# Mutational analysis of an antibody Fv against a DUF6869 protein

The starting design was an antibody Fv modelled against a DUF6869 domain-containing protein from Gammaproteobacteria, where it sat across a loop and the neighbouring helices.

Target: MDESLSTKWIEYHATGNKDLFWAWEELESMVRKAPEHAWLQILDIAAATENQEVLSSLAAGPLEDLIALHGLNFIERLETKARQNPEIARLVTGVWRNNIPDSVWERLHAIQTKYS

Starting design: VH: EVQLLESGGGLVQPGGSLRLSCAASGFTFSESFMSWVRQAPGKGLEWVSSIRPFSGFTYYADSVKGRFTISRDNSKNTLYLQMNSLRAEDTAVYYCARESQDYTSSDTDEPVWGQGTTVTVSS VL: QAVLTQPASLSASPGASASLTCTLRSGISVGQYNIYWYQQKPGSPPQYLLRYNSDSDKQQGSGVPSRFSGSKDASANAGILLISGLQSEDEADYYCMIVHRSRLVFGGGTKLTVL

Here is the predicted structure of the unmutated complex.
């Protein structure tokens, strides 16, 4: 987890500053190549901001992709975090079902309905 | 039967405002991902805005961000689009759409679109 | 750079097949997305045709004939709508769509002419 990356990722999405596009690219790459690091980075970003546009982007981008690519590995951890942290539970509601298998989606959807 | 019925379109001058409504029936509106999509005369489909169920996260096309506001009233099964600072390029047919991602119903859960309501921005 | 690219037009003869492509931008893998297809005739709203993710995860729209089918070409990074046994009523505009970062992203549309 890289706190500088979290700060710049947040700033990129809050301001649209194109000079910070590298932060977007880095987290996208991390989700695909280093999913354990990406998981921690997503949690760090979620804890570091209350900006709803940033949080909606985090959910619909990196979190959704992590679940689509690695959901079997992360769904139990996500359930645990959502149960403990209302901000994580809310983040989960921003995930669209793109290539997410039934077993993962059913659990993720249960989180979404429980915290409505 | 799933239905979406848009209303509130009309003729308005540049800089004016309109509020579109979409009355929904035949499905669990409160659990549905809802969108507005527009089509300018002779042009393709352009996504305008979406609102998620539960969290209420909202998303906007860059062309409308800061001017348009999507909202929903689950107690009335109604989706809204408040359009401010209207421009000539906002002239279009506006469709209300439900996008399917779901398992909350025993019915076939497929995308449904309304008939559209026409917005004309002209002086 | 457009997220989804469709050819502007396509012509095919009655009874033949048409293969309509929807190419995703570099950096967005077709394997990760449901590809939604819509048909639109003049003066009418778009009508849902089908969704394709994989052979085990797809949906035919209500009342849509089985001669409409979806697939993906991973080497071209594209979704494909196949229309077999073309009929004159298939002449229409066809749009692909994906849900990317919770945004509905449409292709530019393909005008299919049946001659």
């Amino acid at each position: 987890m890289d706190e500088s990356l979290s700060t710049k990722w947040i700033e990129y999405h809050a301001t649209g500053n194109k000079d910070l596009f590298w932060a977007w690219e880095e987290l996208e790459s991390m989700v695909r190549k280093a999913p354990e690091h990406a998981w921690l980075q997503i949690l760090d970003i979620a804890a570091a901001t209350e900006n709803q546009e940033v949080l909606s982007s985090l959910a619909a981008g990196p979190l959704e992709d992590l679940i689509a690519l690695h959901g079997l590995n992360f769904i139990e951890r996500l359930e645990t975090k959502a149960r403990q942290n209302p901000e994580i539970a809310r983040l989960v509601t921003g995930v669209w079902r793109n290539n997410i298998p039934d077993s993962v989606w059913e659990r993720l959807h249960a989180i979404q309905t429980k915290y409505s | 039967e799933v239905q979406l019925l848009e209303s509130g379109g009309g003729l308005v001058q540049p800089g004016g405002s309109l509020r579109l409504s979409c009355a929904a029936s035949g499905f669990t509106f409160s659990e549905s991902f809802m969108s507005w999509v527009r089509q300018a005369p002779g042009k393709g489909l352009e996504w305008v805005s979406s609102i998620r169920p539960f969290s209420g996260f909202t998303y906007y096309a860059d062309s409308v961000k800061g001017r348009f506001t999507i909202s929903r009233d689950n107690s009335k099964n109604t989706l809204y689009l408040q359009m401010n600072s209207l421009r000539a390029e906002d002239t279009a047919v506006y469709y209300c759409a439900r996008e399917s991602q779901d398992y909350t119903s025993s019915d076939t859960d497929e995308p449904v679109w309304g008939q559209g309501t026409t917005v004309t921005v002209s002086s | 750079q457009a997220v989804l690219t469709q050819p502007a037009s396509l012509s095919a003869s009655p009874g033949a097949s048409a293969s309509l492509t929807c190419t995703l931008r570099s950096g967005i893998s077709v394997g990760q997305y449901n590809i939604y297809w819509y048909q639109q005739k003049p003066g009418s709203p778009p009508q849902y045709l089908l969704r394709y993710n994989s052979d085990s995860d797809k949906q035919q729209g209500s009342g849509v004939p089985s001669r409409f089918s979806g697939s993906k070409d991973a080497s071209a990074n594209a979704g494909i709508l196949l229309i077999s046994g073309l009929q004159s009523e298939d002449e229409a505009d066809y749009y692909c769509m994906i849900v990317h970062r919770s945004r509905l992203v449409f292709g530019g549309g393909t005008k299919l002419t049946v001659l």

Residues were numbered sequentially along each chain, not by an antibody convention. In the target loop, Trp96 lay against heavy-chain Phe33, Glu99 and Gln101 and light-chain Val99, while the light chain hydrogen-bonded to target Arg97, Asn98 and Asn99. The heavy-chain loop CDR-H2 covered the helices around target Ser56 and Thr93. All structures and binding changes were computational predictions, and none was measured in the laboratory. Each trial was made from, and compared with, the best design so far, called the template.

Trial 1. Tyrosine was put in place of heavy-chain Phe54 (CDR-H2), and arginine in place of light-chain Gln32 (CDR-L1). Phe54 had rested on target Thr93, Gln112, Thr113 and Ser116, whereas Gln32 had only grazed target Leu69, Asn98 and Asn99. Once these mutations were made, the Fv was predicted to bind more tightly, and it became the template. Tyr54 kept every contact but Ser116. Arg32 formed salt bridges with target Glu64 and Asp65, touched Ala68 and hydrogen-bonded to the Asn98 backbone, and light-chain Asn34 also gained a bond to Asn98. Polar contact with the acidic patch may have helped, although neither mutation was tested alone here.

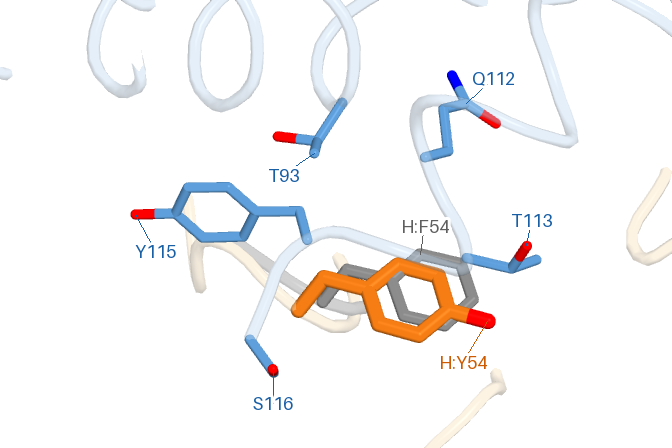
Tyrosine (new side chain, orange) in place of heavy-chain Phe54 (old side chain, gray), with target Thr93, Gln112, Thr113, Tyr115 and Ser116 in blue. Here and below, any dashes link polar atoms that lie close in one sampled model; the text follows the consensus of the predictions, so the two can differ.

Trial 2. Aspartate was put in place of light-chain Tyr33 (CDR-L1), which had lain against target Asn98. The predicted outcome was a greatly destabilized complex, and the template was kept. The variant could not be placed reliably on the target. A short carboxylate probably could not replace the ring's packing surface.

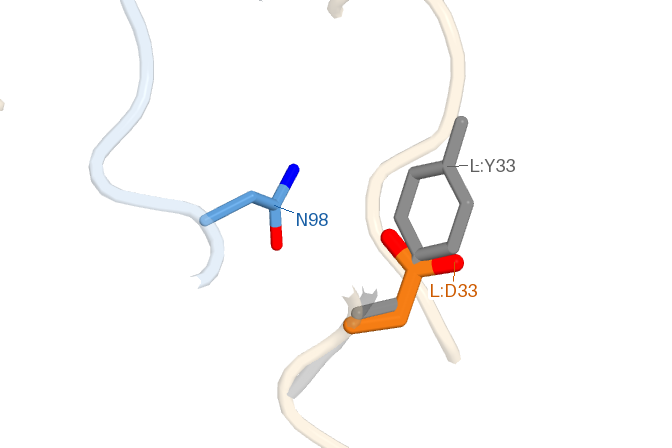
Aspartate in place of light-chain Tyr33, overlaid on the template with target Asn98.

Trial 3. The light chain received isoleucine in place of Arg32 and arginine in place of Val99 (CDR-L3). Arg32 had paired with target Glu64 and Asp65, while Val99 had touched target Trp96 and bonded through its backbone to Asn98. If both mutations were introduced, binding was expected to weaken sharply, so neither was retained. No dependable binding arrangement emerged. Removing a polar partner from the acidic patch, crowding Trp96 with a long charged side chain, or both could have been responsible.

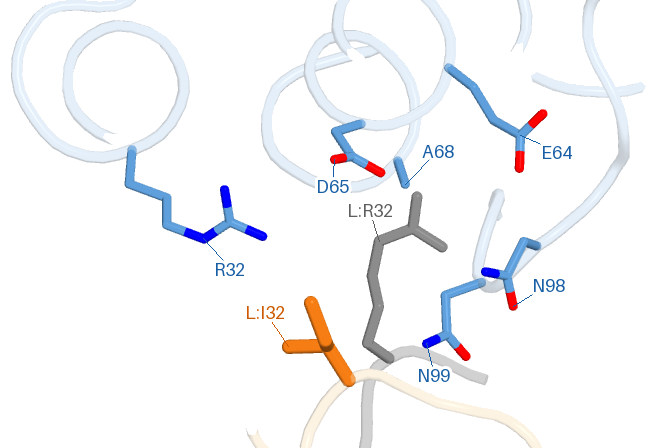
Isoleucine in place of light-chain Arg32, with target Glu64, Asp65, Ala68, Asn98 and Asn99.

Trial 4. Leucine was put in place of heavy-chain Tyr59 (CDR-H2), which had covered target Ser56 and Ala60, and methionine in place of light-chain Val99, beside target Trp96 and Asn98. By prediction, this variant probably bound less strongly, and it was set aside. The Fv sat differently, with Leu59 lacking a steady contact and Met99 just brushing target Glu25. Either substitution may have spoiled the original fit.

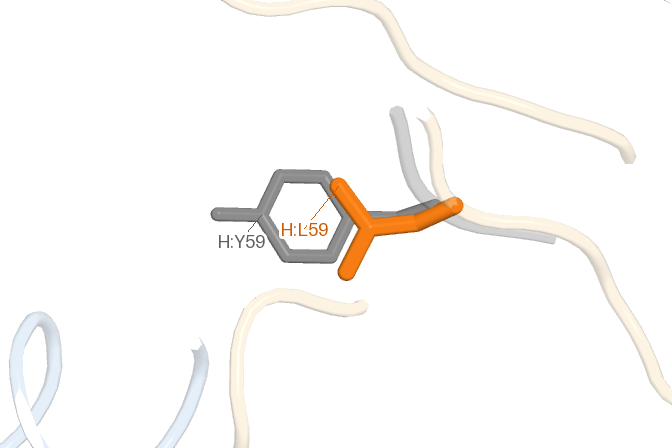
Leucine in place of heavy-chain Tyr59, with the template overlaid on the variant.

Trial 5. Tryptophan was put in place of heavy-chain Tyr59, the ring over target Ser56 and Ala60. With this mutation made, the Fv was predicted to bind much more loosely, and the template stood. Trp59 kept Ser56 but lost Ala60, the Fv shifted, and heavy-chain Arg52 lost its hydrogen bond to the target Thr93 backbone. The site appeared to suit tyrosine's particular size and shape, with the larger ring displacing nearby contacts.

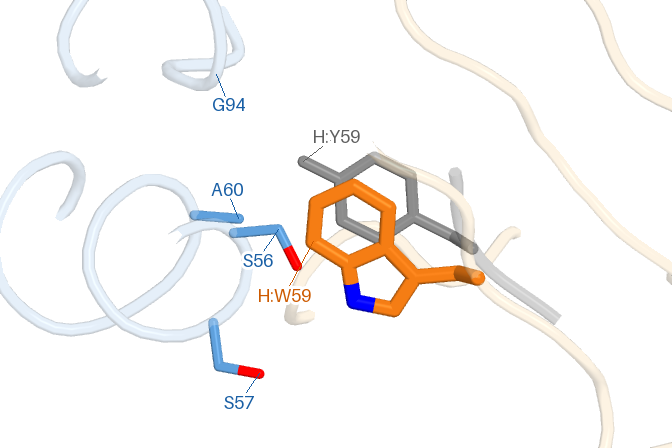
Tryptophan in place of heavy-chain Tyr59, with target Ser56, Ser57, Ala60 and Gly94.

Trial 6. In heavy-chain CDR-H3, aspartate was put in place of Gln101 and isoleucine in place of Tyr103. Gln101 had touched target Trp96 and hydrogen-bonded to the backbone of target Arg97, against which Tyr103 had rested. The computed outcome was a large loss of complex stability, and both mutations were dropped. The variant's position on the target was uncertain. Aspartate's shorter reach and lack of a side-chain hydrogen-bond donor may have mattered, as may the missing ring.

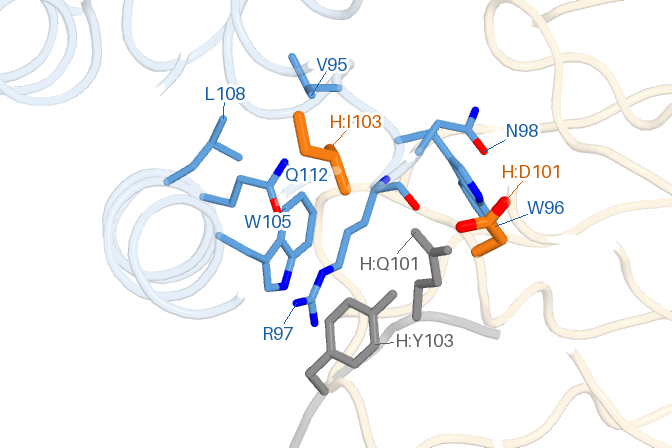
Aspartate and isoleucine in place of heavy-chain Gln101 and Tyr103, overlaid on the template with target Val95, Trp96, Arg97 and Trp105.

Trial 7. Glutamate was put in place of heavy-chain Arg52 (CDR-H2), which had hydrogen-bonded to the backbone of target Thr93 and Gly94 and lain against Gly94. If glutamate was introduced, binding was predicted to weaken greatly, so the template was retained. The Fv moved to another position, where Glu52 formed a salt bridge with target Lys81. A carboxylate, offering neither a hydrogen-bond donor nor a broad packing face, was probably a poor partner for that stretch of backbone.

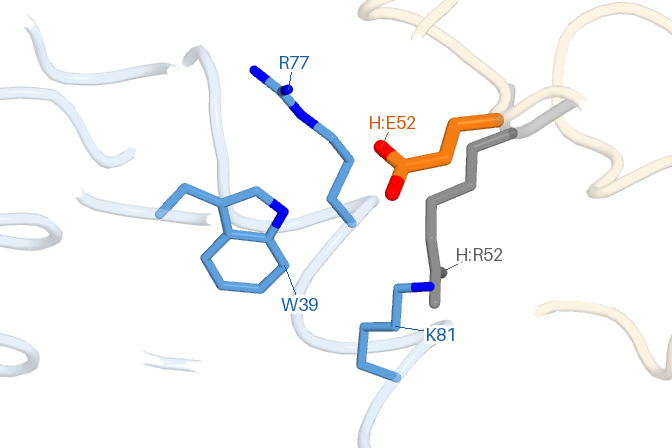
Glutamate in place of heavy-chain Arg52, with the template overlaid and target Trp39, Arg77 and Lys81 drawn.

Trial 8. Tyrosine was put in place of heavy-chain Arg52, and proline in place of light-chain Asn34 (CDR-L1). Arg52 had hydrogen-bonded to target Thr93 and Gly94, and Asn34 to target Arg97 and Asn98. According to the prediction, the variant probably bound more strongly, and it became the template. Tyr52 bonded to the Gly94 backbone and lay against target Gly94 and Trp96. Pro34 gave up the hydrogen bonds but rested on Asn98. Aromatic packing or a stiffer CDR-L1 may have outweighed the lost bonds, but their contributions were not separated.

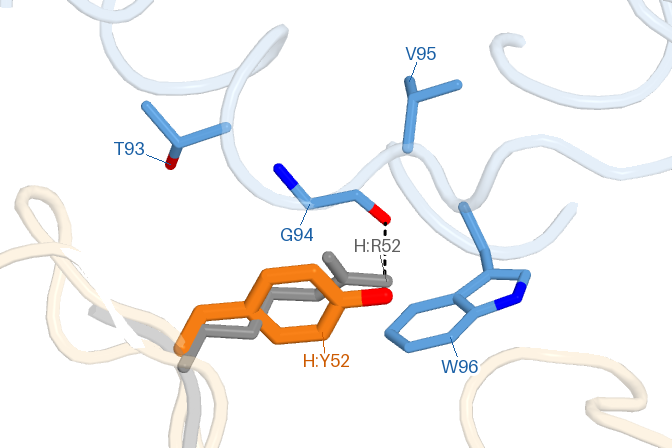
Tyrosine in place of heavy-chain Arg52, with target Thr93, Gly94, Val95 and Trp96.

Trial 9. The light chain received glycine in place of Arg32, then paired with target Asp65, and asparagine in place of Pro34, which had touched target Asn98. Once both were present, the Fv was predicted to bind far more loosely, and the template was unchanged. No reliable complex was obtained. Adding a glycine while removing a proline may have loosened CDR-L1, besides sacrificing the Asp65 contact.

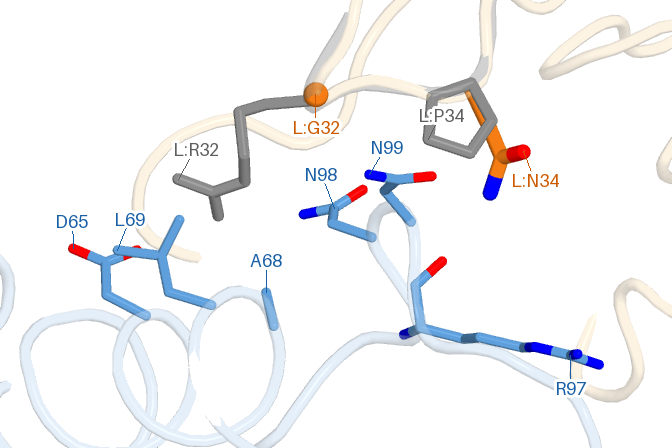
Glycine and asparagine in place of light-chain Arg32 and Pro34, overlaid on the template with target Asp65, Arg97, Asn98 and Asn99.

Trial 10. Serine was put in place of heavy-chain Gln101, which had touched target Trp96 and Trp105 and bonded to the Arg97 backbone. Glycine was also put in place of light-chain Arg32, the partner of target Asp65. The modelled outcome was a severely destabilized complex, and the pair was discarded. The Fv had no well-defined placement. Both side chains were probably too short for the former contacts, though either mutation could have dominated.

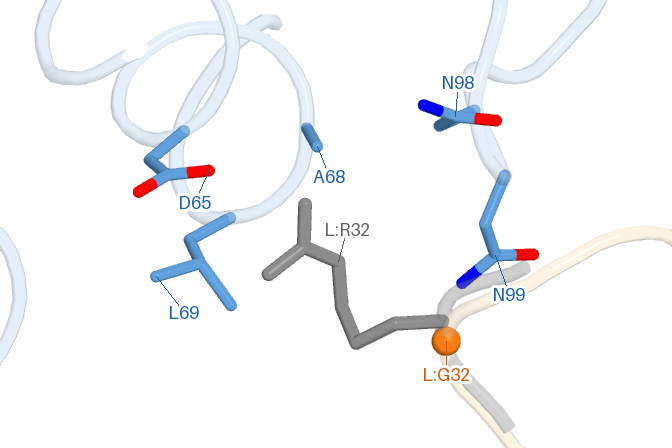
Glycine in place of light-chain Arg32, overlaid on the template with target Asp65, Ala68, Leu69, Asn98 and Asn99.

Trial 11. In heavy-chain CDR-H2, tyrosine was put in place of Phe57 and arginine in place of Thr58. Phe57 had nestled among target Leu55, Ser56, Arg90, Leu91 and Gly94, while Thr58 had scarcely reached Ser56. If the pair was introduced, binding was expected to weaken markedly, so it was not carried forward. The Fv docked differently, and neither new residue held a consistent contact. The largely nonpolar pocket may have rejected a hydroxyl, although the bulky arginine could also have interfered.

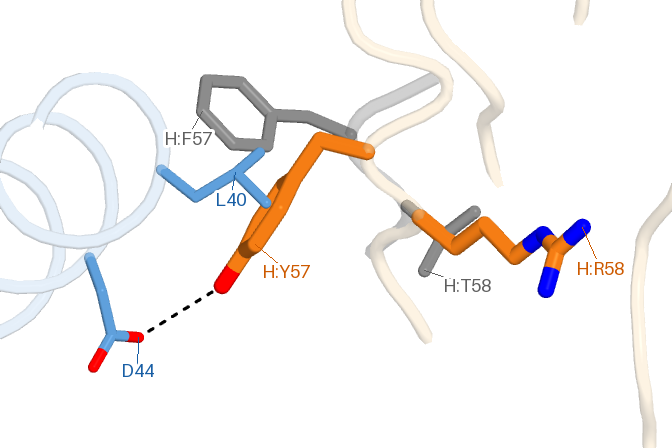
Tyrosine and arginine in place of heavy-chain Phe57 and Thr58, with the template overlaid and target Leu40 and Asp44 drawn.

Trial 12. Aspartate was put in place of heavy-chain Ser55 (CDR-H2), and leucine in place of light-chain Tyr36 (CDR-L1). Ser55 had hydrogen-bonded to target Thr93 and, through its backbone, Arg90, while Tyr36 had skimmed target Trp96. As modelled, the variant probably bound much less strongly, and the template was kept. In the altered arrangement, Asp55 only grazed target Arg77 and Leu36 had no steady partner. A charge in serine's snug position, or the loss of a supporting ring, may have been the cause.

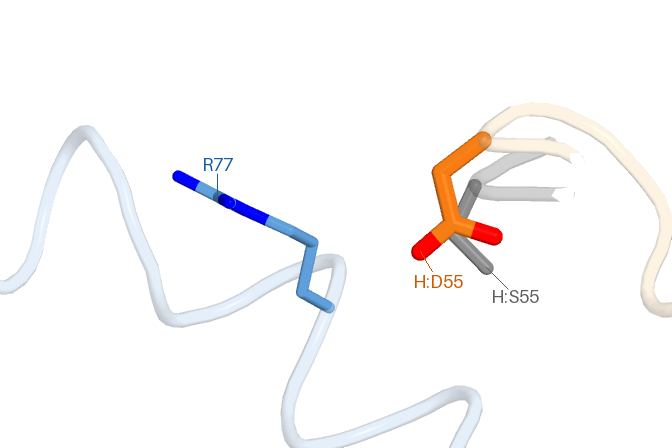
Aspartate in place of heavy-chain Ser55, with the template overlaid and target Arg77 drawn.

Trial 13. Leucine was put in place of heavy-chain Glu99 (CDR-H3), which had lain against target Trp96. Once leucine was present, the Fv was predicted to bind more tightly, and it became the template. Leu99 also contacted Trp96, although heavy-chain Tyr54 lost its contact with target Thr93, and heavy-chain Ser55 lost its Thr93 hydrogen bond and its packing against target Arg90. A nonpolar neighbour probably suited the indole ring better than a carboxylate, which is costly to remove from water.

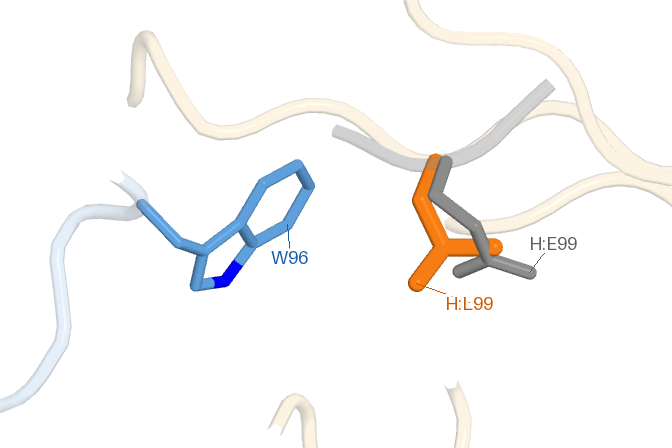
Leucine in place of heavy-chain Glu99, with target Trp96.

Trial 14. Glutamine was restored in place of light-chain Arg32, which had formed salt bridges with target Glu64 and Asp65 and touched Ala68. The predicted outcome was an essentially unchanged complex stability, and the template kept its arginine. Gln32 hydrogen-bonded to Asp65, suggesting that a long polar side chain sufficed in this background without a positive charge.

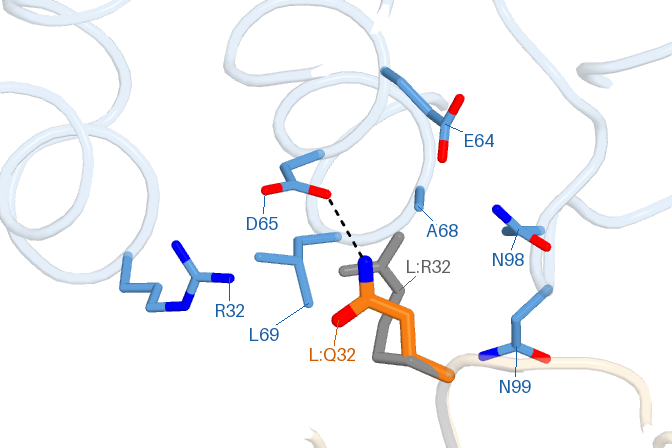
Glutamine in place of light-chain Arg32, with target Glu64, Asp65, Ala68, Leu69 and Asn98.

The best design came from trial 13. It carried heavy-chain Tyr52, Tyr54 and Leu99 and light-chain Arg32 and Pro34. Its interface was modelled with confidence, and its predicted binding was far better than that of the starting design.

Final design: VH: EVQLLESGGGLVQPGGSLRLSCAASGFTFSESFMSWVRQAPGKGLEWVSSIYPYSGFTYYADSVKGRFTISRDNSKNTLYLQMNSLRAEDTAVYYCARLSQDYTSSDTDEPVWGQGTTVTVSS VL: QAVLTQPASLSASPGASASLTCTLRSGISVGRYPIYWYQQKPGSPPQYLLRYNSDSDKQQGSGVPSRFSGSKDASANAGILLISGLQSEDEADYYCMIVHRSRLVFGGGTKLTVL

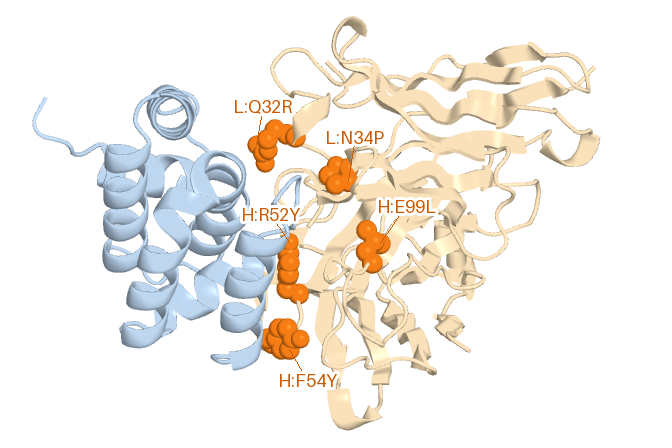
The final complex, with the target in pale blue, the Fv in pale orange and the side chains that differ from the start as orange spheres.

Overall, the predictions favored nonpolar packing around target Trp96, supplied by heavy-chain Phe33, Tyr52 and Leu99 and light-chain Val99. Of these, only leucine was shown to help on its own. Against the helices, they favored keeping heavy-chain Phe57 in its nonpolar pocket, a small polar Ser55 and a ring of tyrosine's size at position 59. Along target Trp96 to Asn98, they favored designs with the amide of heavy-chain Gln101 and the rings of heavy-chain Tyr103 and light-chain Tyr33 and Pro34. Near target Asp65, either arginine or glutamine served at light-chain position 32.

The clearest mutations to avoid were glutamate at heavy-chain 52, tryptophan at heavy-chain 59 and aspartate at light-chain 33. Shortening heavy-chain Gln101, enlarging light-chain Val99 and placing glycine or isoleucine at light-chain 32 were also disfavored. However, these were tested only in pairs, as were the mutations at heavy-chain 54, 55, 57 and 103 and light-chain 34, so their individual effects remained uncertain.